# Reading side-chain changes in a minibinder

The target is a DUF2237 domain-containing protein from Acinetobacter.

Target sequence: MSIHPDPKINKSNVFHEPLASCCFDPITGYFRNGFCHTTPSDLGQHTACALMSAEFLNFSQKIGNDLITPVPEIGFNGLQPGDYWCICVTRWVEAYEAGVAPQLKLSACHYSMLSYVPMDILLDYAV

Starting binder: NAERSKEAYEYLAQAAKDFVRDFKAAKSEGEKEALKAKLLSKLEDVEKQGITLDAFSQGINWLVKNA

Backbone model:
């Protein structure tokens, strides 16, 4: 992904509109501001606003990206089905390839997801 | 792979525990800033290997900002 020089491009969604909030409770995002914003320093690219499902959460736990178990030291309370969370785009792709990708709030998904996933696939997962 | 992600998870879980313990014991702003930099560096080391752990990337950044 390359960062566009226009300052507002890093705040656009996959529709090239202003990025909507993902979730404030639990508060998510690389910057803990409820948005799936990203910068070059966000090496994980936490750009996919995903609706948690039991299938994805169990898969993610099995493959070592455990999102169920609380980690109180870092203020992470664990996720439940029905929660929204900004996840790494490559973790979404991994789940998609395994047939367990969660649905997406596309208005809250950063436009840089399009470098990994074509729009027609994203539209199949829209909530 | 799954095994690399699980090892990274344990590494960062321990790093977070160590940070909380040592930050409470720190006596100067210099020591506190060094501890923050060390924790962020450990997260960066994991991410540079292509391993992403959604709970820790967001949680460590929150912890450092709010400690």
């Amino acid at each position: 992904m390359s960062i566009h020089p226009d300052p507002k491009i890093n705040k656009s969604n996959v529709f090239h509109e202003p990025l909507a909030s993902c979730c404030f409770d639990p508060i998510t995002g690389y910057f803990r501001n409820g948005f799936c914003h990203t910068t070059p320093s966000d090496l994980g690219q936490h750009t996919a606003c995903a609706l948690m499902s039991a299938e994805f959460l169990n898969f993610s736990q099995k493959i070592g990206n455990d999102l169920i178990t609380p980690v109180p030291e870092i203020g992470f309370n664990g996720l439940q089905p029905g929660d929204y969370w900004c996840i790494c785009v490559t973790r979404w792709v991994e789940a998609y390839e395994a047939g367990v990708a969660p649905q997406l709030k596309l208005s809250a998904c950063h436009y840089s997801m399009l470098s990994y996933v074509p729009m027609d696939i994203l539209l199949d997962y829209a909530v | 792979n799954a095994e690399r992600s699980k090892e990274a998870y344990e590494y960062l879980a321990q790093a977070a525990k160590d940070f909380v313990r040592d930050f409470k014991a720190a006596k100067s702003e210099g020591e506190k800033e060094a501890l923050k930099a060390k924790l962020l560096s450990k997260l960066e080391d994991v991410e540079k290997q292509g391993i992403t752990l959604d709970a820790f990337s967001q949680g460590i950044n929150w912890l450092v900002k709010n400690a």

All structures and outcomes here come from computation, and none from experiment.

## 1. What does G59A/W62N do in the binder's third helix?

Computed binding goes down, so the starting design remains the incumbent. A59 reaches target I74, which glycine only grazed. However, W62 lay against target R32 and I74, and the smaller, polar asparagine keeps only R32. Losing the ring may outweigh gaining a methyl group, though neither change is tested alone.

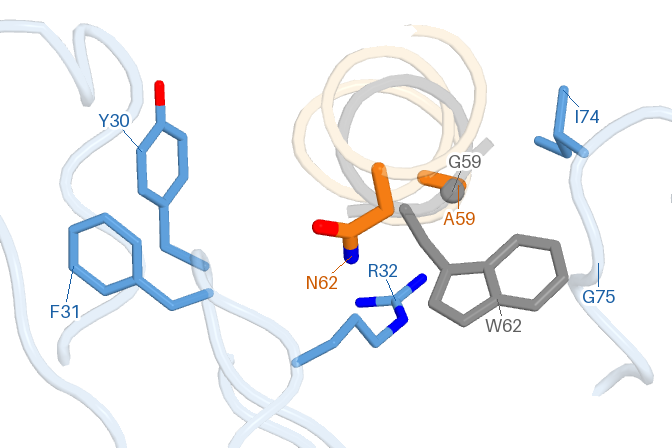
G59A/W62N near target R32 and I74, with old side chains in gray, new ones in orange and target residues in blue. Dashes in these pictures mark polar contacts in a single prediction; the discussion ignores those that don't recur across predictions.

## 2. How does I51Q/S57R fare, in the binder's loop and third helix?

Computed binding holds level, and the incumbent stays. I51 hardly reached target R91, and glutamine finds no lasting partner. S57 gives up a hydrogen bond to target H46, while the longer arginine rests against H46 and Y30, perhaps an even trade.

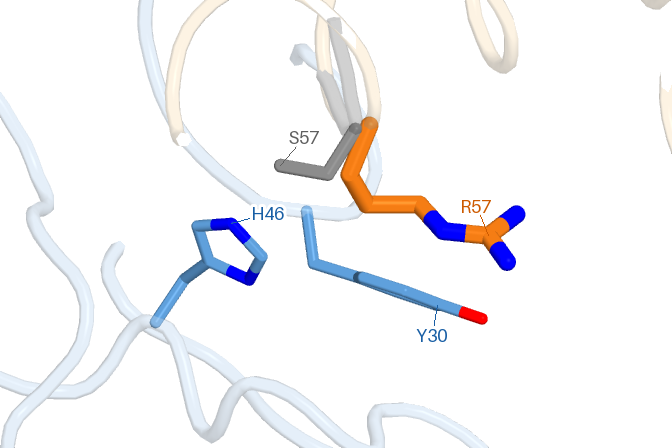
S57R beside target Y30 and H46.

## 3. What happens with S5N in the first helix?

There is no real shift in computed binding, and the change is dropped. Like serine, asparagine touches target G64 and hydrogen-bonds to target R91. It adds a bond to the backbone of target I63, but either small polar residue seems to serve.

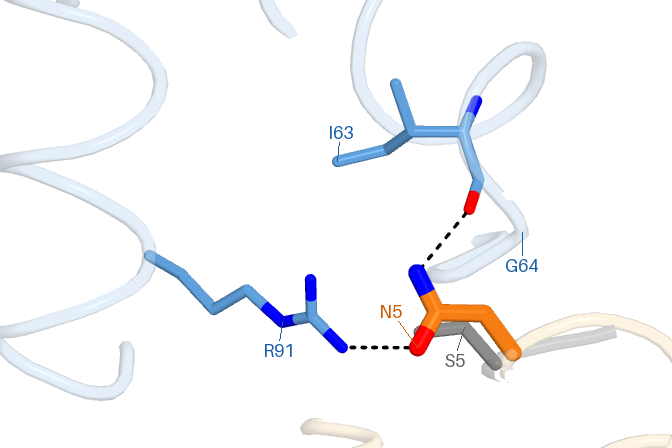
S5N with target I63, G64 and R91.

## 4. What comes of G59F/W62S in the third helix?

The candidate is set aside as computed binding goes down. Where glycine offered almost nothing, F59 spreads across target R32, I74, G75, F76 and W85. S62 keeps target R32 but loses I74. Both candidates that remove the binder's W62 suffer, suggesting that the tryptophan matters, although each also alters position 59.

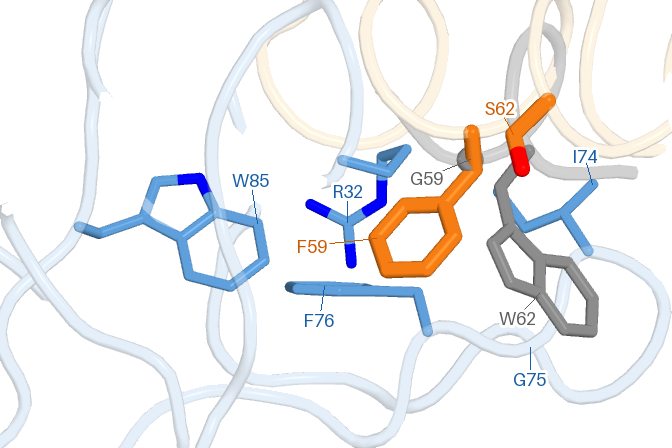
G59F/W62S among target R32, I74, F76 and W85.

## 5. Where does Y9H, in the first helix, take the design?

Down goes computed binding, and tyrosine stays. Its ring leaned on target D66, whereas histidine only skims D66 and V71. The smaller ring probably covers this target loop less well.

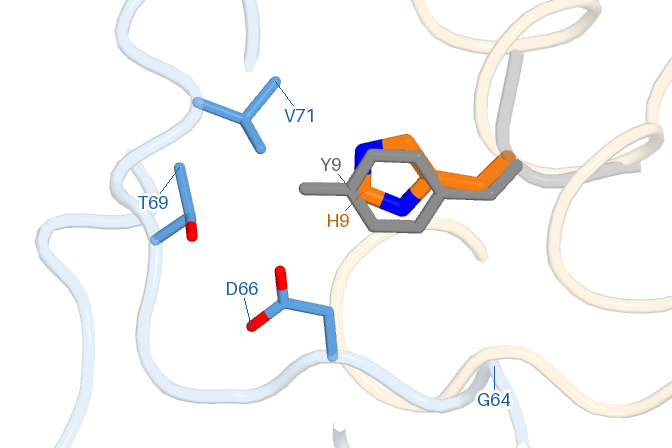
Y9H near target D66 and V71.

## 6. What about A2F/Y9F, both in the first helix?

Computed binding goes down sharply, leaving the incumbent in place. F9 keeps tyrosine's contact with target D66 and adds T69 and V71. F2 meets target K62, where alanine met I63. The binder's S5 and K6 lose their hydrogen bonds to target R91 and the K62 backbone. Bulk at the helix tip may unseat these neighbors, but the pair cannot be separated.

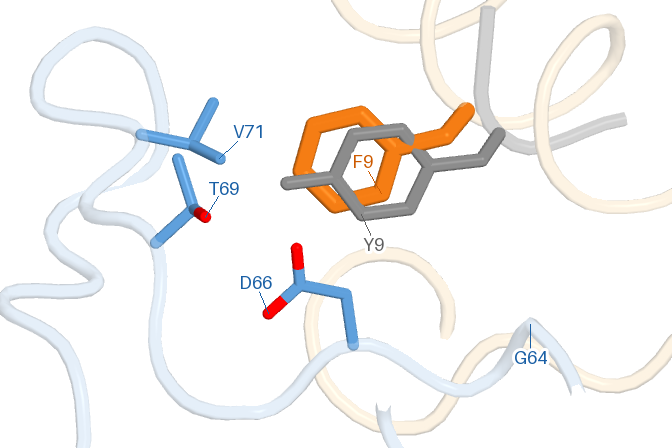
Y9F facing target D66, T69 and V71.

## 7. How does the design respond to L53K/F56Y, in the loop and third helix?

With a steep fall in computed binding, this candidate is discarded. L53 sat loosely by target G64, N65 and R91, and F56 nestled against the hydrophobic target residues V71 and I74. The new complex is too uncertain to read contacts from. A positive charge near R91 or a hydroxyl on that greasy patch could be costly, but both are guesses.

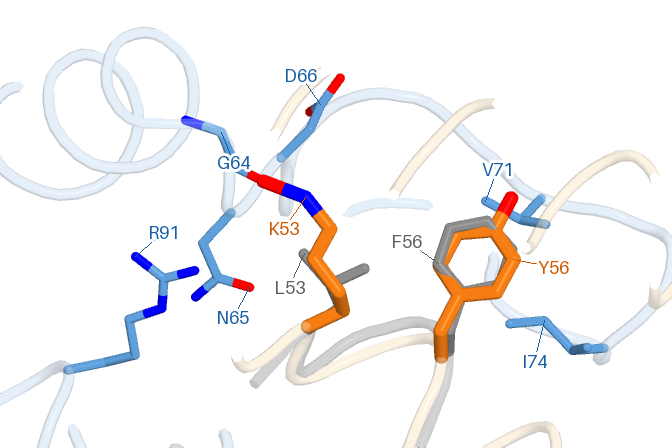
L53K/F56Y with target N65, V71, I74 and R91.

## 8. What follows from D54W in the third helix?

Computed binding goes a long way down, so aspartate is kept. D54 hydrogen-bonded to target N65 and to the backbone of C88, on a target strand. Tryptophan instead touches target H46, F76, W85, C86 and C88, bonding to the C86 backbone. The binder's S57 and Q58 also lose bonds to target H46 and T28. A large ring apparently cannot replace this compact polar anchor.

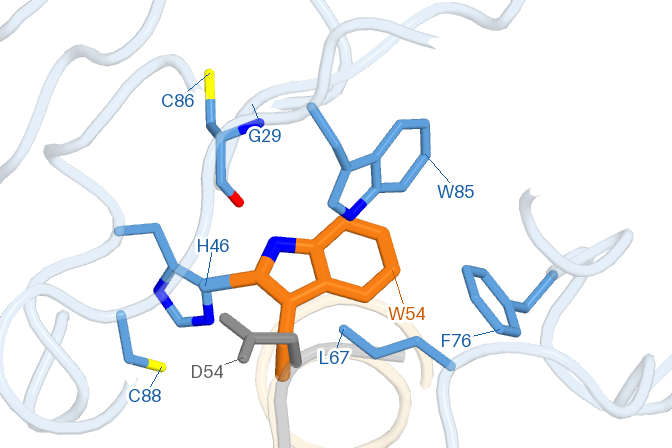
D54W among target H46, F76, W85, C86 and C88.

## 9. What is the effect of A2L at the start of the first helix?

Alanine stays, because computed binding goes down. Leucine touches target I63 just as alanine did, but the binder's K6 loses its hold on target K62 and G64. The same loss accompanied phenylalanine here, so a ring or branched chain may shift the helix tip.

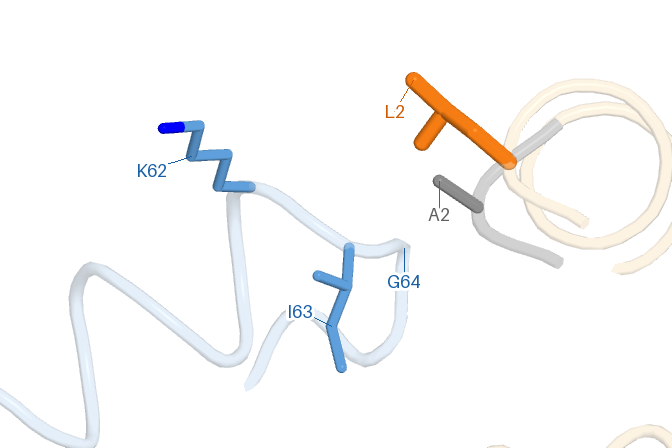
A2L beside target K62, I63 and G64.

## 10. How does S5I play out in the first helix?

It sends computed binding down and is not carried forward. Isoleucine still meets target G64, but its hydrocarbon side chain cannot make serine's hydrogen bond to target R91. Asparagine kept that bond and held level, so its loss plausibly matters in this incumbent.

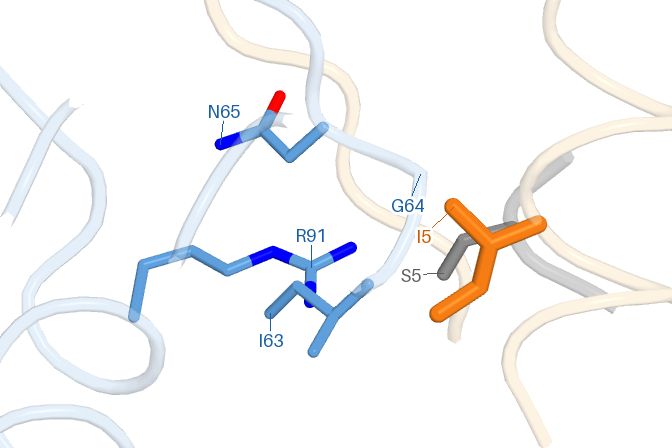
S5I near target G64 and R91.

## 11. What does N61P do in the third helix?

Computed binding goes up, and this candidate becomes the incumbent. Asparagine rested on target Y30, while proline has no consistent partner. The binder's D54 gains a hydrogen bond to target H46, but its T52 and Q58 each lose one, to target R91 and T28. These contacts do not explain the gain. Proline restricts the backbone and may alter how the helix sits.

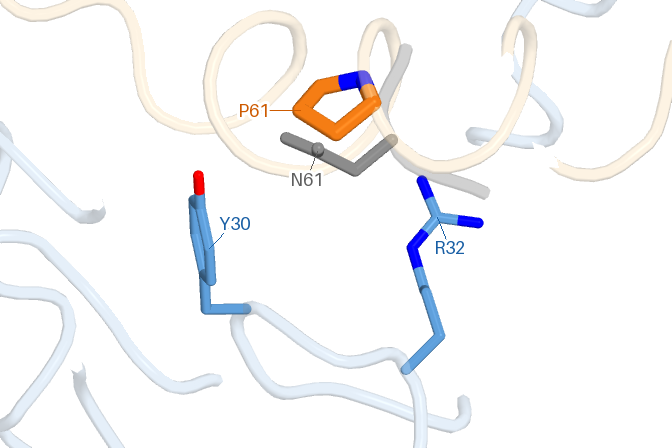
N61P near target Y30 and R32.

## 12. What comes of T52H/G59I, in the loop and third helix?

Up goes computed binding, making this the new incumbent, with P61 retained. H52 keeps threonine's contact with target C88 and its backbone bond to target R91, and also reaches G44. I59 lies against target R32, I74 and F76, a largely hydrophobic spot that glycine left nearly bare. The binder's Q58 gains hydrogen bonds to target T28 and R32. Either change, or both, could be responsible.

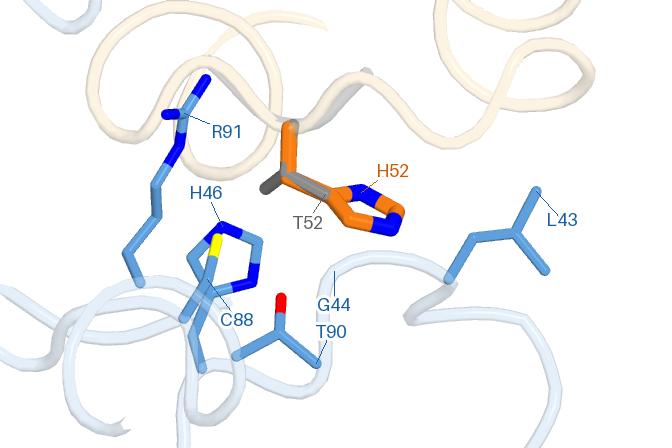
T52H with target G44, C88 and R91.

## 13. How does E47P/A55L fare, in the second and third helices?

The incumbent survives, since computed binding goes down. P47 still meets target L43, and L55 still meets target F76. Elsewhere, the binder's V20 and F56 lose touch with target E73 and V71. Leucine may crowd a spot suited to alanine, or proline may disturb the second helix.

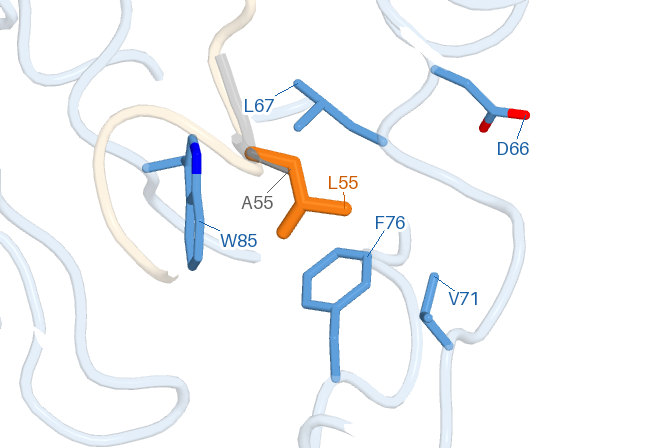
A55L near target V71, F76 and W85.

## 14. What happens with I59V in the third helix?

Computed binding goes down, and isoleucine stays. One carbon shorter, valine keeps target I74 but loses R32 and F76. Because this change comes alone, it suggests that isoleucine's reach is useful, though reach did not save the earlier candidate with F59 and S62.

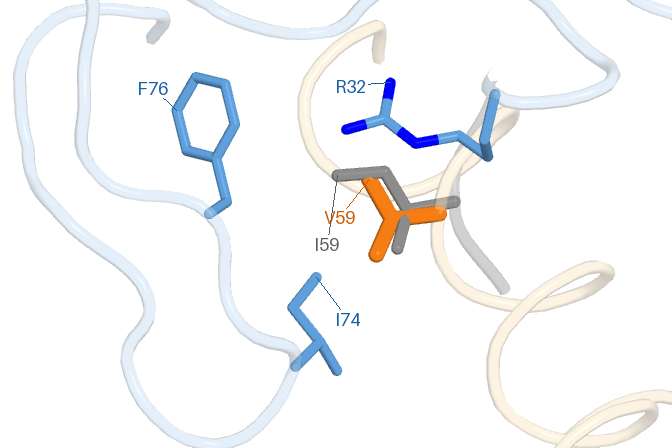
I59V facing target R32, I74 and F76.

## 15. What about A2M/Q58T, in the first and third helices?

Computed binding is essentially unmoved, and neither change is adopted. M2 keeps alanine's contact with target I63, and the binder's K6 retains its bond, perhaps because methionine is flexible. Q58 hydrogen-bonded to target T28, G29, R32, H46 and C86, whereas threonine simply rests against G29, Y30 and H46. The contacts leave it unclear why losing that network costs so little.

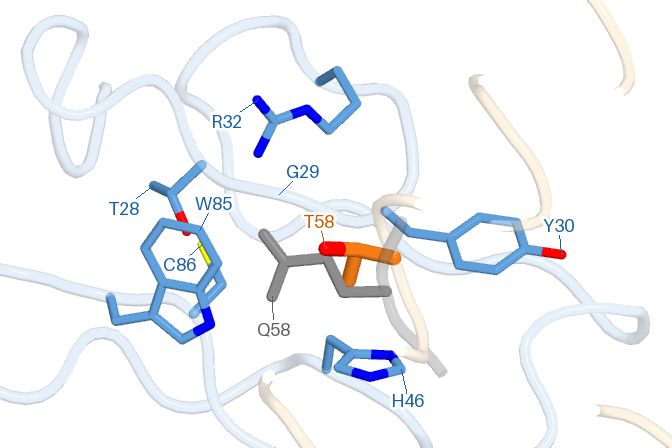
Q58T among target T28, G29, Y30, R32 and H46.

## 16. Where does L63V, late in the third helix, lead?

It leaves computed binding about where it was, so the incumbent stands. Leucine and valine both touch target I74, and either hydrophobic side chain seems sufficient.

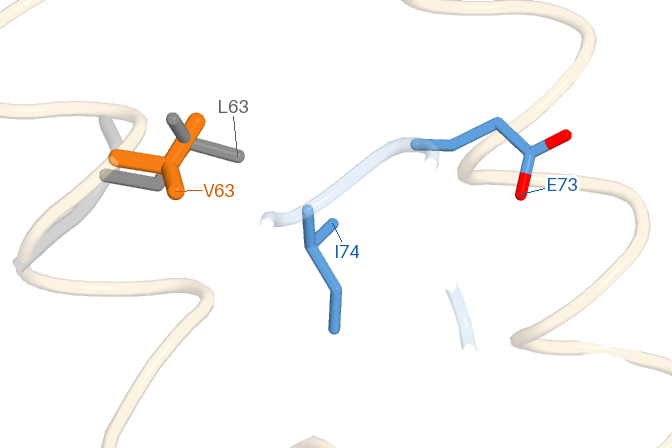
L63V beside target E73 and I74.

## 17. What results from S5I/Y9N in the first helix?

Computed binding stays roughly even, and the pair is not kept. I5 loses serine's hydrogen bond but touches target G64 and R91, while N9 only brushes target D66, where tyrosine rested. The binder's A16 and K17 newly reach target I74 and V71, so the helix may settle differently. Since S5I alone hurt an earlier incumbent, its cost appears to depend on context.

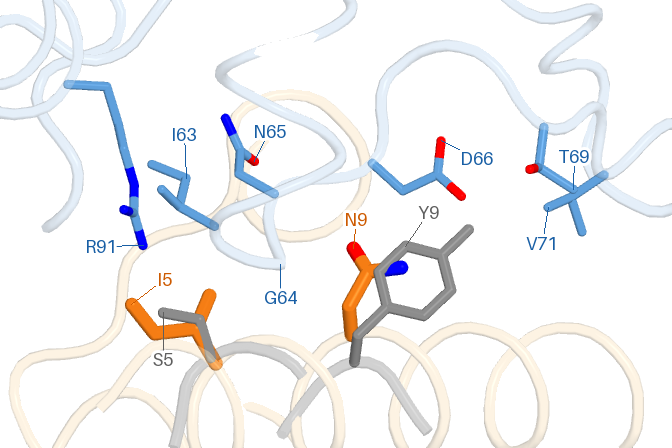
S5I/Y9N near target G64, D66 and R91.

## What does this target want from a binder?

The best design is candidate 12, carrying T52H/G59I/N61P. Its computed binding is far above that of the start, and its interface is predicted with confidence.

Final binder: NAERSKEAYEYLAQAAKDFVRDFKAAKSEGEKEALKAKLLSKLEDVEKQGIHLDAFSQIIPWLVKNA

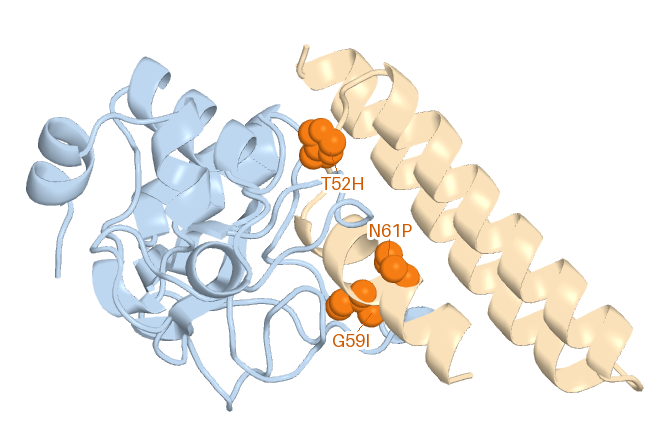
The final complex, with the target in pale blue, the binder in pale orange and side chains that differ from the start as orange spheres.

The predictions favor an interface carried by the binder's third helix. Its small polar D54 bonds to target N65 and the C88 backbone, while hydrophobic A55, F56, I59 and L63 cover target V71, I74 and F76. H52 sits by target G44 and C88, and W62 by target R32. Proline is favored at binder position 61, where it ends up against target Y30, though the reason is uncertain. The binder's Q58 makes many hydrogen bonds yet appears replaceable.

In the first helix, the predictions lean toward alanine at position 2, a small polar residue at 5 for target R91, and tyrosine at 9 for target D66, although alternatives hold level in some pairings.

They argue against tryptophan at binder position 54, leucine at 2, histidine at 9 and shortening I59 to valine. Evidence from paired changes also warns against A2F/Y9F, L53K/F56Y, E47P/A55L and replacing W62 with a small polar residue.